# Fitting an antibody to the loops of mannose-6-phosphate isomerase

A tryptophan in a surface loop, with a phenylalanine and a proline nearby, marked this site on mannose-6-phosphate isomerase from Flavobacteriales. The binder was an antibody Fv, and each variant was compared with its parent, the best design up to that point. The structures and effects on binding described here were computational predictions, presumably sensible ones, and none was measured.

Target sequence: MHTIDLNEKFEAISDRWNPRILASLNGQDVKLAKIEGDFVWHAHQEEDEMFFVVRGRLELHFRDKIEVLLPGQIIVVPKGVEHKPLATEETWIMLFEPQSTDHTGGVETPLRREKSQRI

Starting Fv: VH: QVQLVQSGAEVKKPGSSVKVSCKASGGIISNKLYSWVRQAPGQGLEYLGYIFAGMGVINYNEKFKGRVTITADKSTSTAYMELSSLRSEDTAVYYCARSDPYGIKSEEFDEVWGQGTMVTVSS VL: DVVMTQSPLSLPVTLGQPASISCRSSQSLVDRTGLTYLNWFQQRPGQSPRRLIYKASNRFSGVPDRFSGSGSGTDFTLKISRVEAEDVGVYYCMQDYSPPYTFGQGTKLEIK

Numbering is sequential along each chain. Antibody residues carry a VH or VL label, and unlabelled residues belong to the target.

In the starting model, VH Phe52, VH Met55 and VH Val57 of CDR-H2 together covered Trp17, Pro19, Phe39 and His42. CDR-H3 lay along Gly37 to Phe39, while VL made polar contacts with Asp38, Arg63, Asp64 and Lys84.

## 1. VH Ser30His, Tyr50Val and Gly54Tyr

With VH Ser30His, Tyr50Val and Gly54Tyr, the variant ranked far lower than the parent. It could not be placed reliably on the target, leaving only the old contacts to interpret. VH Tyr50 had rested against Val40 and hydrogen-bonded to the Trp41 backbone, a bond that a valine side chain cannot make. The new tyrosine may also have crowded the loop from Trp17 to Pro19.

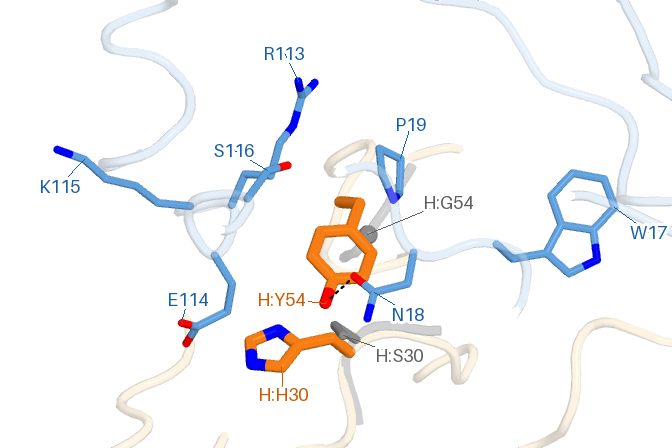
VH Gly54Tyr and Ser30His near Trp17, Asn18, Pro19 and Glu114, with old side chains gray, new ones orange and target residues blue. Dashes in these pictures mark polar contacts in a single prediction; the discussion ignores those that don't recur across predictions.

## 2. VH Ile51Asp, Phe52Ile and Ile104Leu

Combining VH Ile51Asp and Phe52Ile in CDR-H2 with VH Ile104Leu in CDR-H3 was predicted to be severely damaging. No dependable binding mode emerged. In the parent, VH Phe52 had leaned on Trp17 and Phe39, and VH Ile104 on Gly37. Removing the aromatic ring while putting a charge next door plausibly disrupted CDR-H2, although the three effects could not be separated.

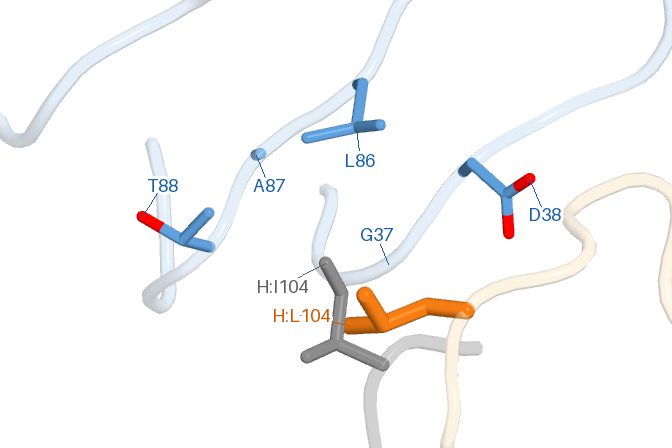
VH Ile104Leu, laid onto the parent's pose, near Gly37, Asp38, Leu86 and Thr88.

## 3. VH Gly54Ile, VH Val57Leu and VL Tyr97Leu

Predicted affinity decreased with VH Gly54Ile, VH Val57Leu and VL Tyr97Leu. The isoleucine reached Pro19 and Ser116, neighbouring VH Ala53 gained a backbone hydrogen bond with Glu114, and VH Leu57 stayed on Phe39 and His42. However, VH Phe52 came away from Trp17, and VL Leu97 lost the tyrosine's packing and backbone hydrogen bond with Arg63. Those losses may have outweighed the gains.

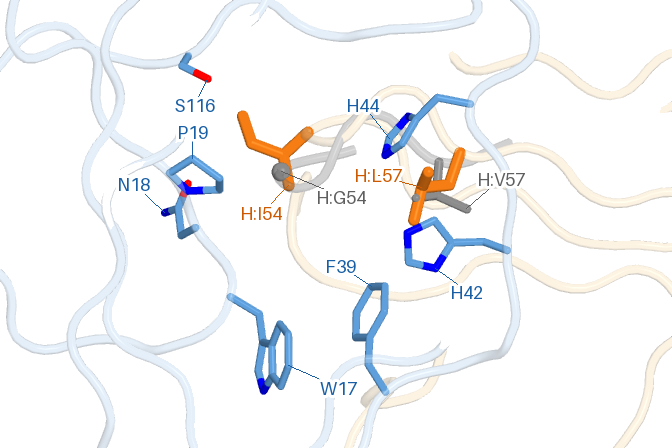
VH Gly54Ile and Val57Leu with Trp17, Pro19, Phe39, His42 and Ser116.

## 4. VH Tyr50Asp, VH Phe52Met and VL Tyr101Thr

The variant carrying VH Tyr50Asp, VH Phe52Met and VL Tyr101Thr was predicted to bind more weakly. Methionine still spanned Trp17 and Phe39, but the short aspartate engaged neither Val40 nor Trp41, and the threonine gave up a glancing contact with Val40. VH Val57 and VH Asn59 took over the contacts with Val40 and the Trp41 backbone, respectively, apparently without making up for the missing aromatics.

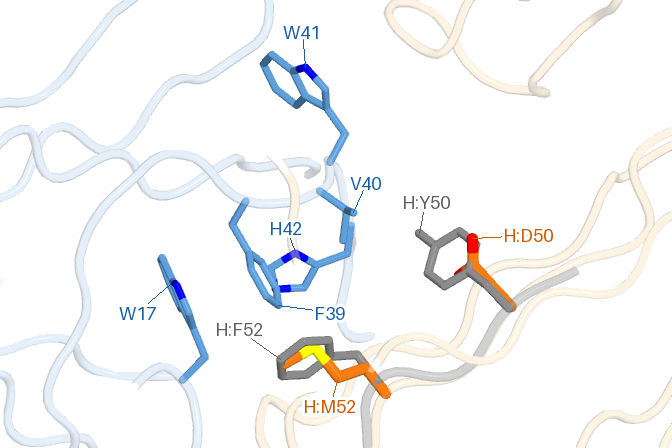
VH Phe52Met and Tyr50Asp beside Trp17, Phe39, Val40 and Trp41.

## 5. VH Val57Tyr

VH Val57Tyr alone made the modelled interaction much weaker. The valine had nestled against Phe39 and His42, whereas the tyrosine gave no trustworthy complex. Since leucine had preserved both contacts in variant 3, the likeliest reading was that this space could hold an aliphatic side chain but not a long, rigid phenol.

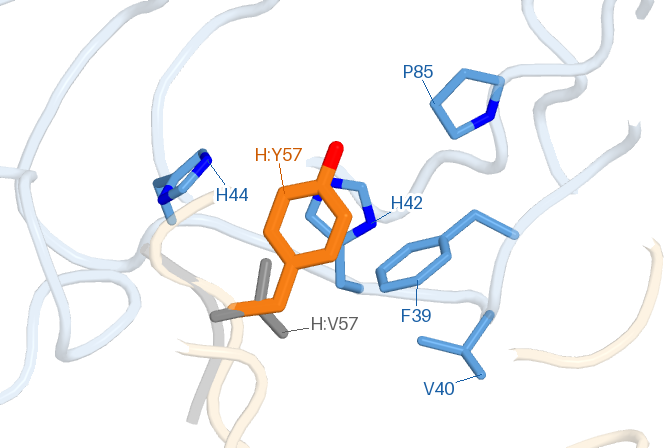
VH Val57Tyr with Phe39, Val40, His42 and His44.

## 6. VH Tyr102Glu

In CDR-H3, VH Tyr102Glu was predicted to be tolerated, ranking about level with the parent. The tyrosine had lain against Asp38 and shared a backbone hydrogen bond with it, while glutamate only brushed Asp38 and Phe39. The bond from VH Asn31 to Arg16 also disappeared. The contacts did not explain why these losses cost so little, and the mutation was not kept.

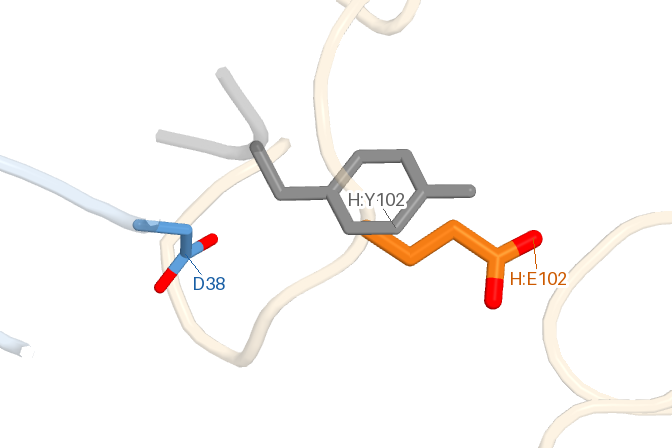
VH Tyr102Glu next to Asp38.

## 7. VH Asn31Lys, Leu33Ala and Met55Val

VH Asn31Lys, Leu33Ala and Met55Val together sharply decreased predicted affinity, and the position of the Fv became uncertain. VH Asn31 had hydrogen-bonded to the Arg16 backbone, VH Leu33 had grazed Val40, and VH Met55 had bridged Trp17, Pro19 and Phe39. Valine was probably too short to form that bridge, though either CDR-H1 mutation could have contributed.

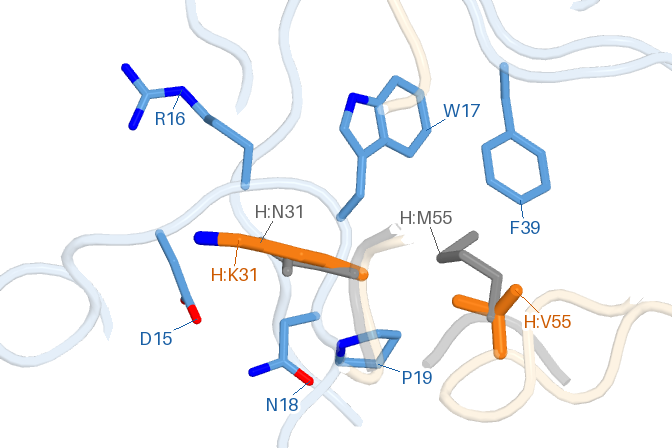
VH Met55Val and Asn31Lys with Arg16, Trp17, Pro19 and Phe39.

## 8. VH Phe52Met, Gly56Thr and Pro101Tyr

This variant, VH Phe52Met with Gly56Thr and Pro101Tyr, ranked lower than the parent. The tyrosine kept the proline's contact with Phe39 and added Trp17, but the methionine now held only Phe39. The threonine merely skimmed Ala43, His44 and Glu47, and VL Arg32 lost its hydrogen bond to Asp64. Coverage of Trp17 thus seemed to pass from one loop to another without growing.

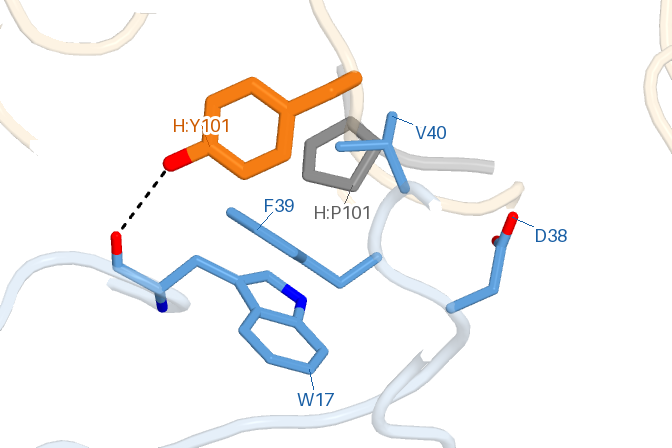
VH Pro101Tyr with Trp17, Asp38, Phe39 and Val40.

## 9. VH Asn31Met, Tyr50Ile and Ile104Val

The modelled interaction got weaker with VH Asn31Met, Tyr50Ile and Ile104Val. Methionine settled against Asp15 and Asn18 but gave up the Arg16 hydrogen bond. VH Ile50 made no lasting contact, and VH Val104 withdrew from Gly37. Replacing two side chains that bonded to the target's backbone with nonpolar ones was a likely cost.

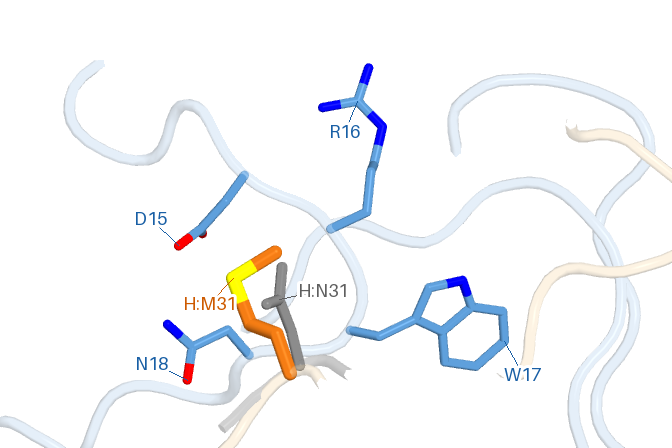
VH Asn31Met beside Asp15, Arg16, Trp17 and Asn18.

## 10. VH Gly54Ala

With VH Gly54Ala alone, the Fv was predicted to bind more tightly, and it became the new parent. Glycine had only skirted Asn18, whereas alanine packed against it. Nearby, VH Ala53 formed a backbone hydrogen bond with Glu114, VH Ser30 met the same residue, and VH Ile51 closed on Arg112, although VH Ile58 left Leu111.

A methyl group may have filled a small gap while steadying CDR-H2. Isoleucine had brought the same neighbouring gains in variant 3, but both it and tyrosine came with other mutations, so a size limit here remained an inference.

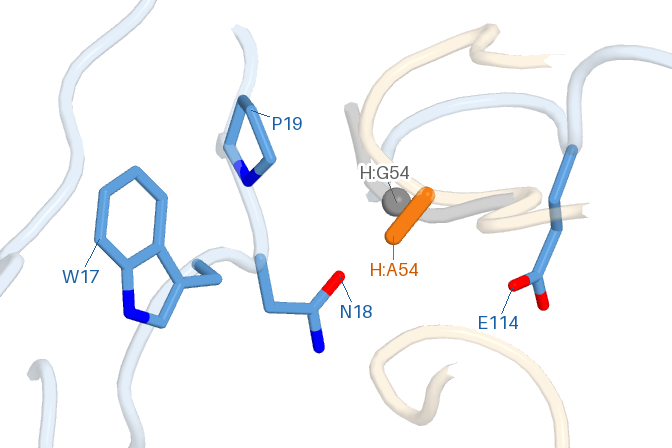
VH Gly54Ala with Trp17, Asn18, Pro19 and Glu114.

## 11. VH Met55Phe

On the new parent, VH Met55Phe was predicted to be damaging. Phenylalanine touched Trp17, Pro19 and Phe39 just as methionine had, so the contacts alone offered no explanation. A flexible thioether perhaps followed the surface between those rings better than a rigid phenyl group could.

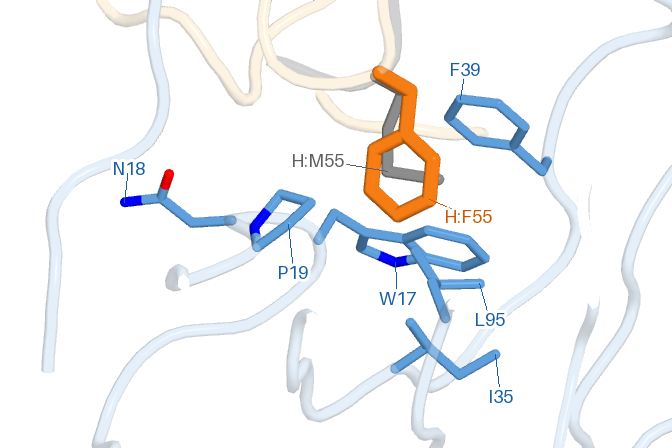
VH Met55Phe among Trp17, Pro19, Ile35 and Phe39.

## 12. VH Met55Phe, Pro101Gly and Phe109Tyr

Joined by VH Pro101Gly and Phe109Tyr, VH Met55Phe again ranked below the parent. The phenylalanine kept its hydrophobic partners and added a backbone hydrogen bond to Arg113. Glycine, however, abandoned Phe39 and may have loosened CDR-H3, where VH Glu108 lost a salt bridge to Arg16. VH position 109 had no persistent contact before or after.

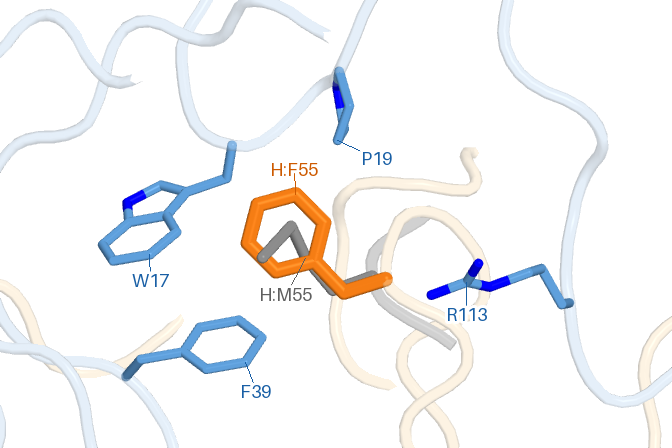
VH Met55Phe with Trp17, Pro19, Phe39 and Arg113.

## 13. VH Ala53Pro, VH Gly56Asp and VL Pro99Glu

VH Ala53Pro, VH Gly56Asp and VL Pro99Glu lowered predicted affinity. Proline, which constrains the backbone and has no amide hydrogen, lost the bond to Glu114. The aspartate formed a salt bridge with Arg113 but also sat near the like charge of Glu47. VL Glu99 scarcely reached Trp41, where proline had packed, and framework VH Ala72 lost its backbone bond with Leu111. The new charge pairing seemed insufficient to offset all this.

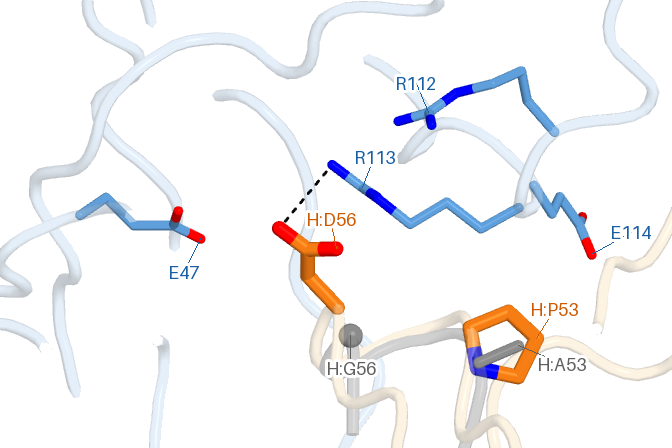
VH Gly56Asp and Ala53Pro with Glu47, Arg112, Arg113 and Glu114.

## 14. VH Pro101Leu, Gly103Ser and Glu108Asp

VH Pro101Leu, Gly103Ser and Glu108Asp, all in CDR-H3, increased predicted affinity and were kept. Leucine covered Trp17 as well as Phe39, and, unlike in variant 8, VH position 52 retained both rings too. Serine hydrogen-bonded to Glu36, which also gained a backbone bond from VH Ile104 and packing from VH Lys105.

The shorter VH Asp108 left the interface, giving up the Arg16 salt bridge but ending a like-charge approach to Glu36. Fuller aromatic coverage and a friendlier setting for Glu36 could both have helped, but no mutation was tested alone.

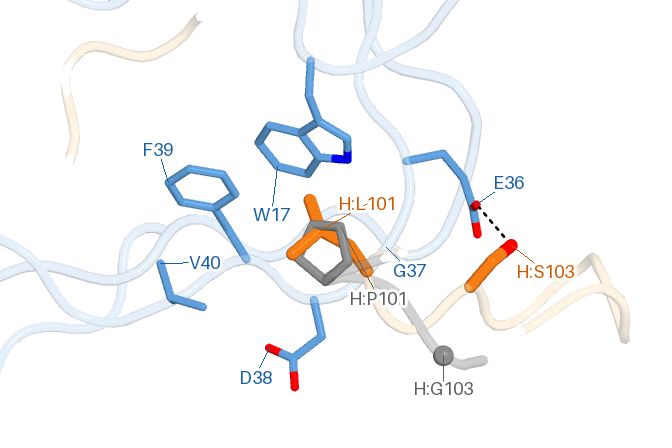
VH Pro101Leu and Gly103Ser with Trp17, Glu36, Asp38 and Phe39.

## The resulting Fv

Variant 14 was the best design overall. It carried VH Gly54Ala, Pro101Leu, Gly103Ser and Glu108Asp with VL unchanged, ranked far higher than the start, and had a confidently predicted interface.

Final Fv: VH: QVQLVQSGAEVKKPGSSVKVSCKASGGIISNKLYSWVRQAPGQGLEYLGYIFAAMGVINYNEKFKGRVTITADKSTSTAYMELSSLRSEDTAVYYCARSDLYSIKSEDFDEVWGQGTMVTVSS VL: DVVMTQSPLSLPVTLGQPASISCRSSQSLVDRTGLTYLNWFQQRPGQSPRRLIYKASNRFSGVPDRFSGSGSGTDFTLKISRVEAEDVGVYYCMQDYSPPYTFGQGTKLEIK

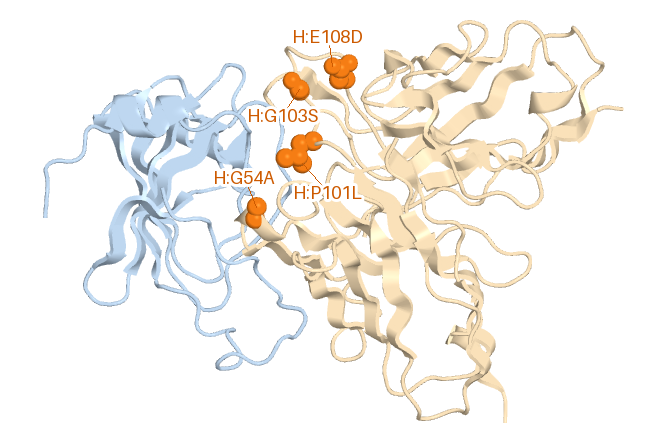
The final complex, with the target pale blue, the Fv pale orange and side chains that differ from the start as orange spheres.

## What this target asked of a binder

The predictions favored a hydrophobic cover over Trp17, Pro19 and Phe39, built from phenylalanine at VH 52, flexible methionine at VH 55, compact valine at VH 57 and leucine at VH 101. Alanine at VH 54, against Asn18, was the only gain traced to a single mutation.

Around that core, they favored hydrogen bonds to the target's backbone, from VH Tyr50 to Trp41, VH Asn31 to Arg16 and VH Ala53 to Glu114. The acidic residues were best met by donors or positive charge, with VH Ser103 at Glu36, and VL Tyr37 and VL Lys55 at Asp38.

The clearest things to avoid were tyrosine at VH 57 and phenylalanine at VH 55. Combined mutations also argued, less directly, against shortening VH Tyr50, removing the ring of VH Phe52, or placing proline at VH 53 or a bulky residue at VH 54.